Designing a minibinder against a Bacteroidota NIPSNAP protein

The target is a NIPSNAP protein from Bacteroidota, possibly a single domain of it. The binding site spans helices, strands and their connecting loops, and mixes hydrophobic side chains with charged ones.

Target sequence: MKTLIAFFIISITSLSYGQTEKISMIDYVQVLNSNKAEALFYYQNNWEQLRIKAIEKGYIHSYQLLETEPTETEPYSFILITTYKNQLQFDASETNFNTLIEAGNGLKLMNKKKPGEFRKIISHNSAVIHWN

Starting binder, a helical design of 93 residues: MSRQEEYDKKVKEKFYERLEELKELLEEFKEYLEKNELSEEEKEYLKDVLKEAEEKYEELKSSSPMDTASREVLLQVYYSIENEVEELKEKEE

Backbone model:
């Protein structure tokens, strides 16, 4: 009877009071060379389309594509949030997104500018905990 | 090791592994493109596809492995070129 007690203990300790099971990934993106239009098109037609399909398949809970005014100390313009409903869904993310990407379309760009010319990631957080 | 540190380590390792796989796939594509008897129109098209993929590969080499969109682009390029190579292999037979 060596493993049954361990399973119950793990279950009991899975959540703190008020904490939900949701987990998010967040990317903070700086627009480069005054190319906001190119960056927005890139995220709307690639990153977002993939997440629309992911929601349809039940691979993620939700997403948010957000814009903010950049400052000298916080120079990002976009905040990209992918939210998973629980740890199981988060752990399956690589496999699930690989499946969507394999079945999907290629990279869509507004013009001849390459992604590295119009945006870069300046920060990320891959383990964001939810209290609601 | 924290949850984020463990995740980031795996993501970085996989990203560089996939970059190497894409490099090898592009070399294979070039070999098959040169071996096949293709119309001039087909050759021109496939050479443009190869050139575009090589440019994307070079840009991805300088991308942060923590850039989610770049990791997804890497897979998009890989599967796209993999399909082209498989089509060339079928023509050889």
């Amino acid at each position: 009877m060596k493993t049954l007690i361990a399973f119950f203990i793990i279950s009991i300790t899975s959540l703190s009071y008020g904490q939900t099971e949701k987990i998010s990934m967040i990317d903070y993106v700086q627009v480069l060379n005054s190319n906001k239009a190119e960056a927005l098109f890139y995220y709307q037609n690639n990153w977002e389309q993939l997440r629309i399909k992911a929601i349809e398949k039940g691979y993620i809970h939700s997403y948010q594509l957000l814009e903010t005014e950049p400052t000298e100390t916080e120079p990002y313009s976009f905040i990209l949030i992918t939210t998973y409903k629980n740890q199981l869904q988060f752990d399956a993310s690589e496999t699930n997104f690989n499946t969507l990407i394999e079945a999907g379309n290629g990279l869509k760009l507004m013009n001849k500018k390459k992604p590295g010319e119009f945006r870069k990631i300046i920060s990320h957080n891959s383990a964001v905990i939810h209290w609601n | 090791m924290s949850r984020q540190e463990e995740y980031d380590k795996k993501v970085k390792e996989k990203f560089y592994e996939r970059l190497e796989e894409l490099k090898e796939l592009l070399e294979e594509f070039k070999e098959y493109l040169e071996k096949n008897e293709l119309s001039e129109e087909e050759k021109e098209y496939l050479k443009d596809v190869l050139k575009e993929a090589e440019e994307k590969y070079e840009e991805l080499k300088s991308s942060s492995p923590m850039d989610t969109a770049s990791r997804e682009v890497l897979l998009q390029v890989y599967y796209s070129i993999e399909n082209e190579v498989e089509e060339l292999k079928e023509k050889e037979e």

All structures and binding outcomes here are computer predictions, and none has been measured. Each variant mutates the binder and is compared with the template, the best design up to that point.

The first variant changes glutamate 59 to aspartate in helix 2, and computed binding goes up. The glutamate lies against target Lys114 and Pro115 and hydrogen-bonds to the backbone of Gly116. Aspartate keeps the charge, the hydrogen bond and the Lys114 contact, but no longer reaches Pro115. Nearby, binder Glu52 gains a salt bridge to Lys114 and binder Lys56 meets target Leu107, so the shorter side chain may let the helix settle closer. In helix 1, Arg3 pairs with target Asp91, while Asp8 loses a hydrogen bond to target Ser126. This variant becomes the template.

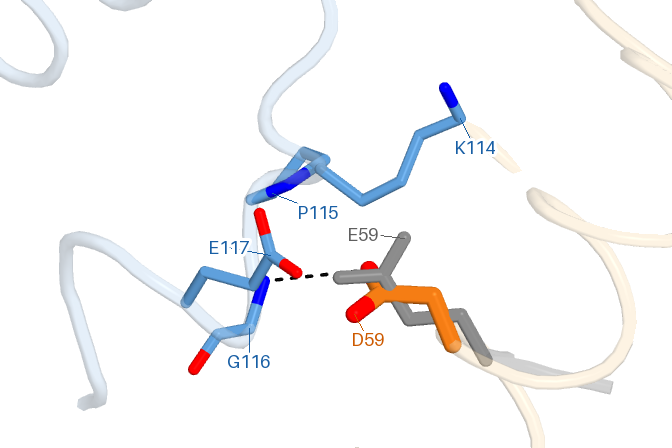
Glutamate 59 to aspartate beside target Lys114, Pro115, Gly116 and Glu117, with the old side chain gray, the new one orange and target residues blue. The close-ups each come from a single predicted structure, whose polar contacts are dashed; the description keeps to bonds found in a majority of the models.

Changing aspartate 59 to valine together with aspartate 67 to tryptophan is predicted to destabilize the complex severely. In the template, Asp59 bonds to the target backbone, and Asp67, in the loop before helix 3, forms a salt bridge with target Arg119. Neither replacement can make those interactions. The variant has no reliable modelled placement, and the damage cannot be divided between the mutations.

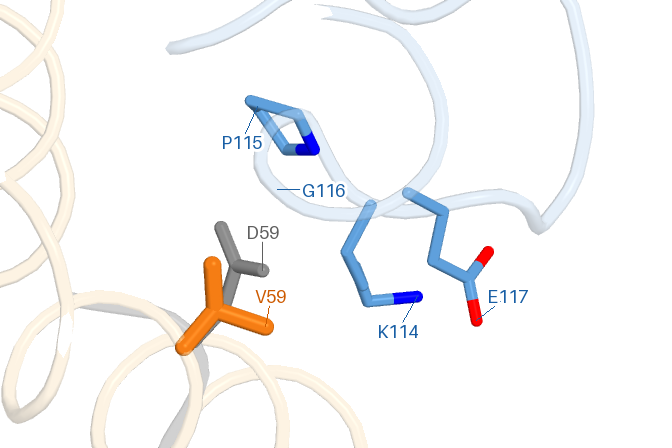
Aspartate 59 to valine, laid onto the template's pose, with target Lys114, Pro115, Gly116 and Glu117.

With aspartate 67 to alanine alone, predicted affinity falls. Alanine still touches target Ile121 and removes a negative charge from beside target Asp27, but it gives up the Arg119 salt bridge. That bridge seems to be worth more than the relief from repulsion, and new helix 1 contacts with target Glu94 and Ser126 do not make up for it. Asp67 stays.

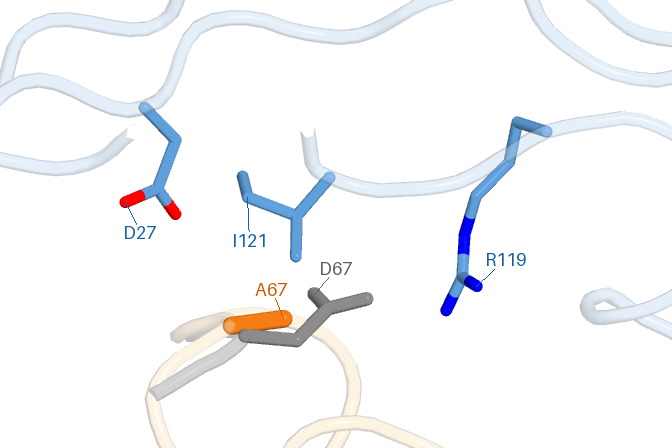
Aspartate 67 to alanine, with target Asp27, Arg119 and Ile121.

Mutating aspartate 8 to alanine in helix 1 leaves computed binding about the same. The aspartate only grazes target Ser126 in this template, and alanine makes no consistent contact, so there is apparently little to lose. The salt bridge from binder Arg3 to target Asp91 also disappears at no evident cost. The template is retained.

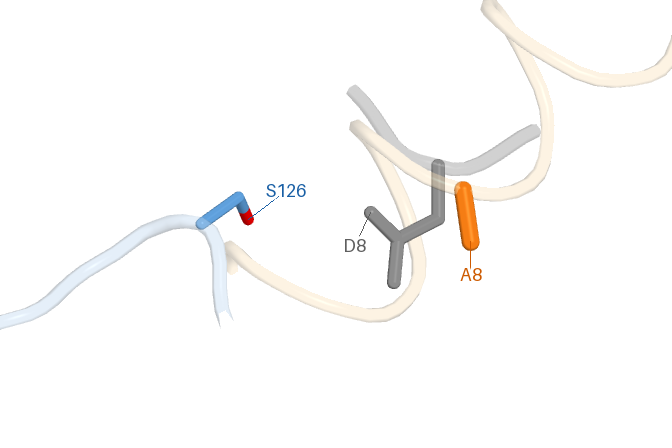
Aspartate 8 to alanine, with target Ser126.

Next comes alanine 69 to valine, near the start of helix 3, and predicted affinity falls sharply. Alanine rests against target Tyr42, and valine touches both Tyr42 and Arg119. Meanwhile, binder Glu52 loses its salt bridge to target Lys114, and binder Lys56 parts from target Leu107. A likely reading is that the branched side chain is too wide for this spot and pushes the binder out of position, despite making an extra contact. It is discarded.

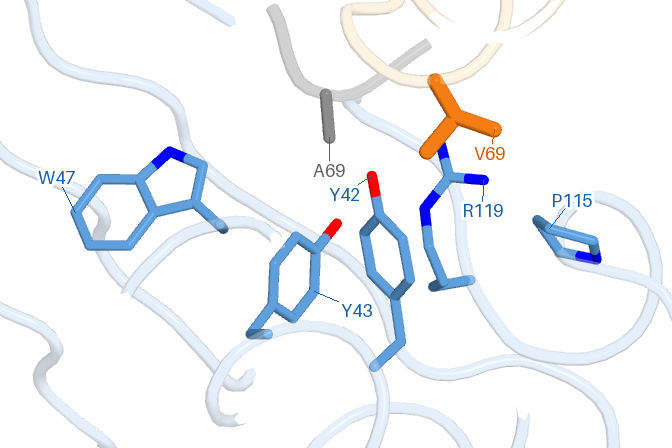
Alanine 69 to valine among target Tyr42, Tyr43, Trp47, Pro115 and Arg119.

Replacing arginine 18 with asparagine in helix 1 makes no real difference to predicted affinity. The salt bridge to target Glu94 is lost, and the shorter, neutral asparagine finds no lasting partner, while binder Tyr79 picks up a contact with target Asn98. Salt bridges exposed to water often contribute little, which may be the case here. The template keeps Arg18.

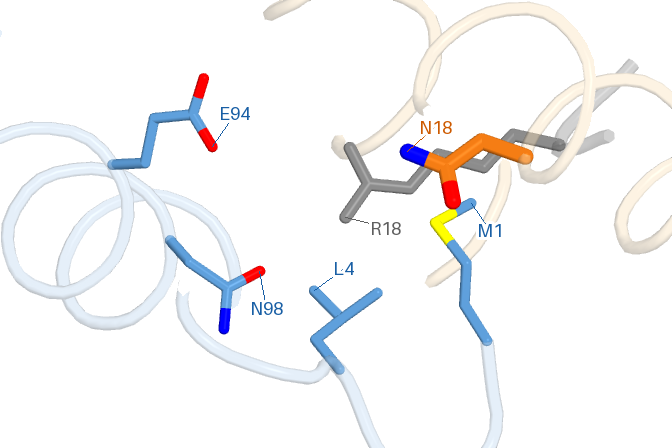
Arginine 18 to asparagine, with target Met1, Leu4, Glu94 and Asn98.

The pairing of aspartate 67 to valine with valine 73 to tryptophan is predicted to diminish binding greatly. Valine at 67 cannot form the salt bridge to target Arg119. Binder Val73, in helix 3, sits against target Tyr42 and Leu107, where a tryptophan ring may not fit. No dependable pose emerges, so crowding remains a guess, and the mutation at 73 is not tested alone. Both are dropped.

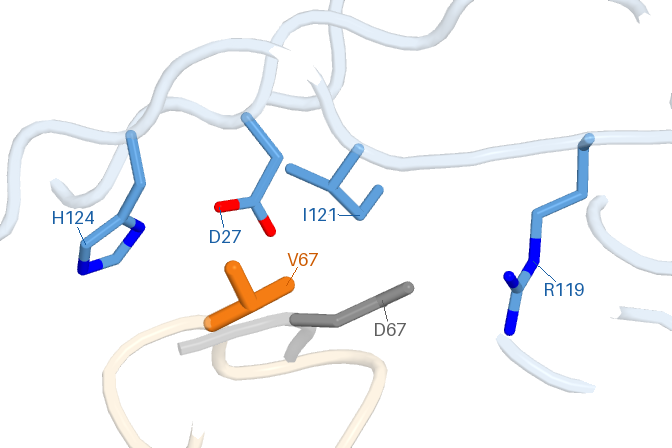
Aspartate 67 to valine, with target Asp27, Arg119, Ile121 and His124.

When methionine 66 becomes alanine, computed binding holds steady. This loop residue touches target His124 and hydrogen-bonds to it through the binder's backbone. Alanine preserves both interactions, suggesting that the rest of the methionine side chain adds little. The template is unchanged.

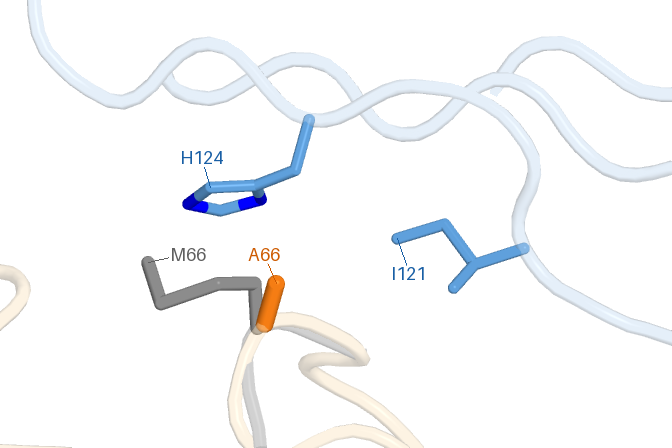
Methionine 66 to alanine, with target Ile121 and His124.

Combining glutamine 4 to asparagine with glutamate 55 to tryptophan has no clear effect on predicted affinity. In helix 1, the contact of Gln4 with target Ala127 dwindles to a light touch on Ser126 and Ala127. In helix 2, tryptophan trades the glutamate's salt bridge to target Lys114 for packing against Leu109 and Lys114, while binder Glu52 and Lys56 lose their hold on that lysine. The new hydrophobic contact may simply offset the losses. Neither mutation is kept.

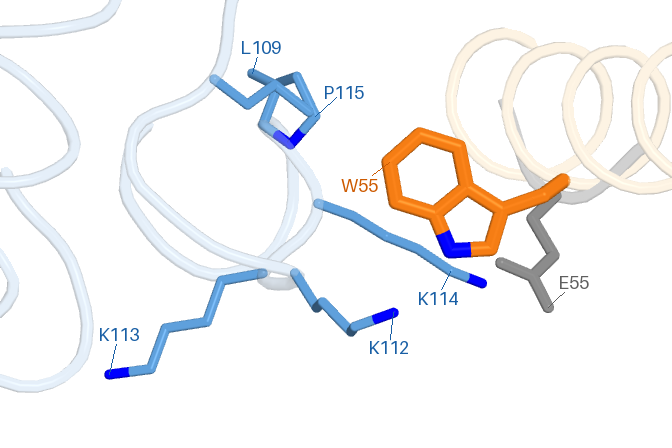
Glutamate 55 to tryptophan, with target Leu109, Lys112, Lys113, Lys114 and Pro115.

Mutating lysine 56 to leucine along with alanine 69 to serine is predicted to boost binding. Leucine keeps the helix 2 contacts with target Leu107 and Lys114, offering a hydrophobic surface and removing a positive charge from beside the target's lysine. Serine still lies against target Tyr42 and adds a hydrogen bond to it, without valine's branching. Binder Glu55, Gln76 and Tyr79 also gain contacts with target Lys114, Leu107 and Asn98, respectively. Either mutation could account for the gain, and both enter the new template.

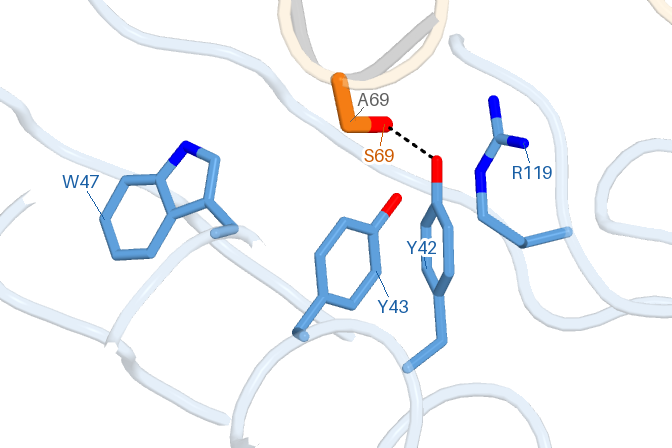
Alanine 69 to serine among target Tyr42, Tyr43, Trp47 and Arg119.

Computed binding hardly moves when leucine 56 changes to methionine. Methionine covers target Leu107 and Lys114 as leucine does, and extends to Pro115. Elsewhere, binder Glu52 gains a salt bridge to target Lys112, and binder Tyr79 loses touch with target Asn98. Either hydrophobic side chain appears to serve, and Leu56 remains.

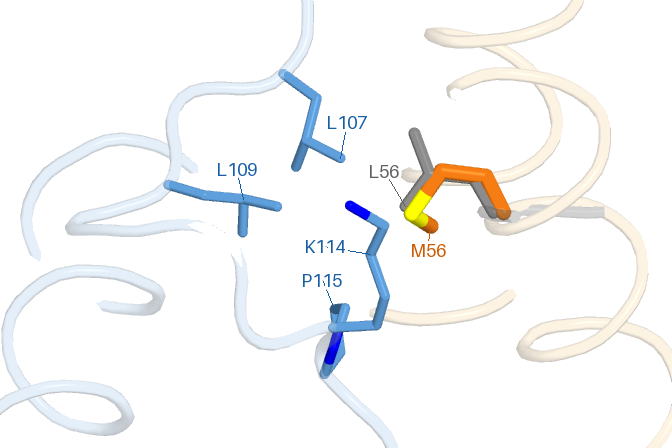
Leucine 56 to methionine, with target Leu107, Leu109, Lys114 and Pro115.

A variant with serine 64 to asparagine and tyrosine 79 to phenylalanine comes out level with the template in predicted affinity. In the loop, asparagine makes fuller contact with target Ile121 than serine does. In helix 3, phenylalanine stays against target Ile101 and Glu102 but loses the tyrosine's packing and hydrogen bond with Asn98. The hydroxyl looks dispensable, unless the loop mutation masks its loss. The pair is not adopted.

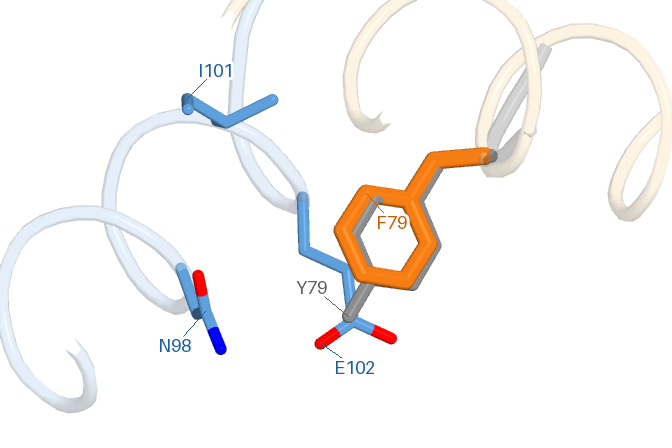
Tyrosine 79 to phenylalanine, with target Asn98, Ile101 and Glu102.

Changing tyrosine 79 to arginine is predicted to leave the complex about as stable as before. Arginine gives up target Asn98 and Ile101 but forms a salt bridge with Glu102, and binder Glu82 no longer sits close to that same negative charge. More favorable electrostatics may compensate for the lost ring. Tyr79 is retained.

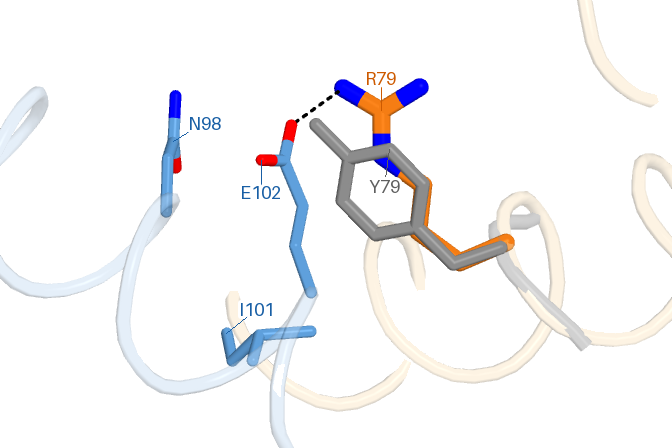
Tyrosine 79 to arginine, with target Asn98, Ile101 and Glu102.

With arginine 3 to histidine and glutamine 76 to serine, computed binding is essentially unchanged. Position 3, at the tip of helix 1, only brushes the target near Gln87 with either residue. In helix 3, Gln76 lies against target Ile101 and Leu107, whereas serine hydrogen-bonds to the Leu107 backbone, plausibly an even exchange. The template stays as it is.

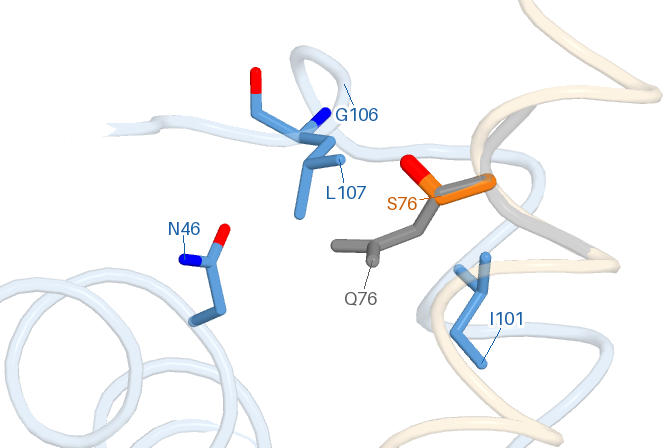
Glutamine 76 to serine, with target Asn46, Ile101, Gly106 and Leu107.

Mutating serine 64 to valine and methionine 66 to glutamine also gives about the same predicted affinity. Valine, like serine, scarcely reaches target Ile121. Glutamine maintains the contact and backbone hydrogen bond with target His124, consistent with the main chain doing the work at 66. Neither is carried forward.

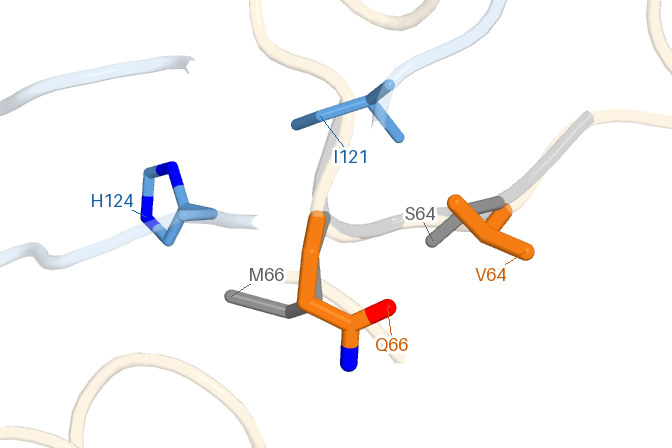
Methionine 66 to glutamine and serine 64 to valine, with target Ile121 and His124.

Aspartate 67 to alanine is tried on the current template, and computed binding goes down. As before, the contact with target Ile121 survives and the salt bridge to Arg119 does not. Binder Tyr7 gains contacts with target Met25 and Glu94, while binder Arg18 loses its bridge to Glu94. The same result on different templates strengthens the inference that the charge at 67 matters, and the aspartate is kept.

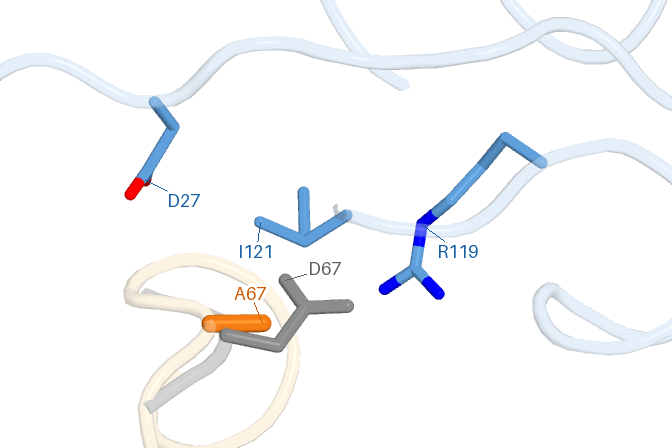
Aspartate 67 to alanine in the current template, with target Asp27, Arg119 and Ile121.

Joining glutamine 4 to asparagine with serine 64 to tryptophan produces no appreciable shift in predicted affinity. Asparagine loses the glutamine's hydrogen bonds to target Ser126 and the Ala127 backbone. Tryptophan spreads over target Ile121 and His124, while binder Thr68 loses its backbone hydrogen bond to target Asp27. The added packing may balance the missing bonds, and the template stands.

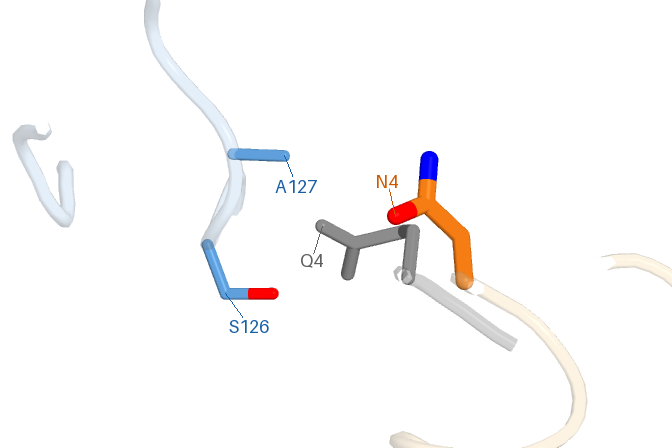
Glutamine 4 to asparagine, with target Ser126 and Ala127.

The best design overall carries lysine 56 to leucine, glutamate 59 to aspartate and alanine 69 to serine. Its predicted binding is far stronger than the starting binder's, and its interface is modelled with confidence.

Final sequence: MSRQEEYDKKVKEKFYERLEELKELLEEFKEYLEKNELSEEEKEYLKDVLKEAEELYEDLKSSSPMDTSSREVLLQVYYSIENEVEELKEKEE

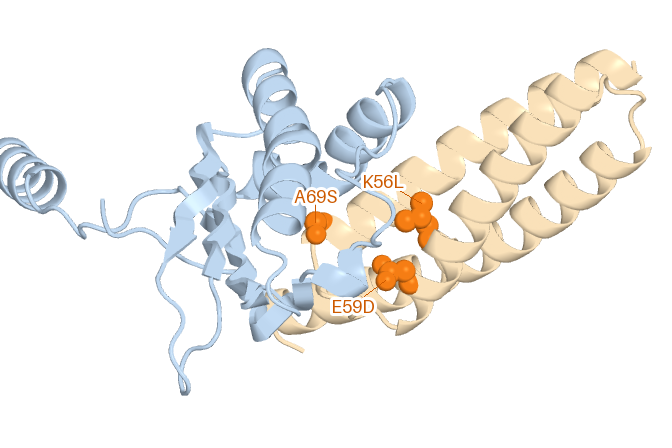
The final complex, with the target pale blue, the binder pale orange and the side chains that differ from the start as orange spheres.

Against this target, the predictions favor an aspartate at binder position 67 to pair with target Arg119, and a small residue at 69 against target Tyr42. In helix 2, they prefer aspartate to glutamate at 59, beside target Lys114 and Gly116. Leucine or methionine suits position 56 over target Leu107, though leucine's benefit is seen only together with Ser69. Helix 3 also supplies Thr68 bonding to target Asp27, Glu72 pairing with target Arg51, Val73 against target Tyr42 and Leu107, and Leu75 against target Ile101, none of them tested individually.

Binder positions 3, 4, 8, 18, 55, 64, 66, 76 and 79 tolerate the substitutions tried, several only in pairs, without predicted gain. The changes to avoid are removing the negative charge at 67 and placing a branched residue such as valine at 69. Valine at 59 and tryptophan at 73 are also suspect, although each appears only alongside the loss of Asp67.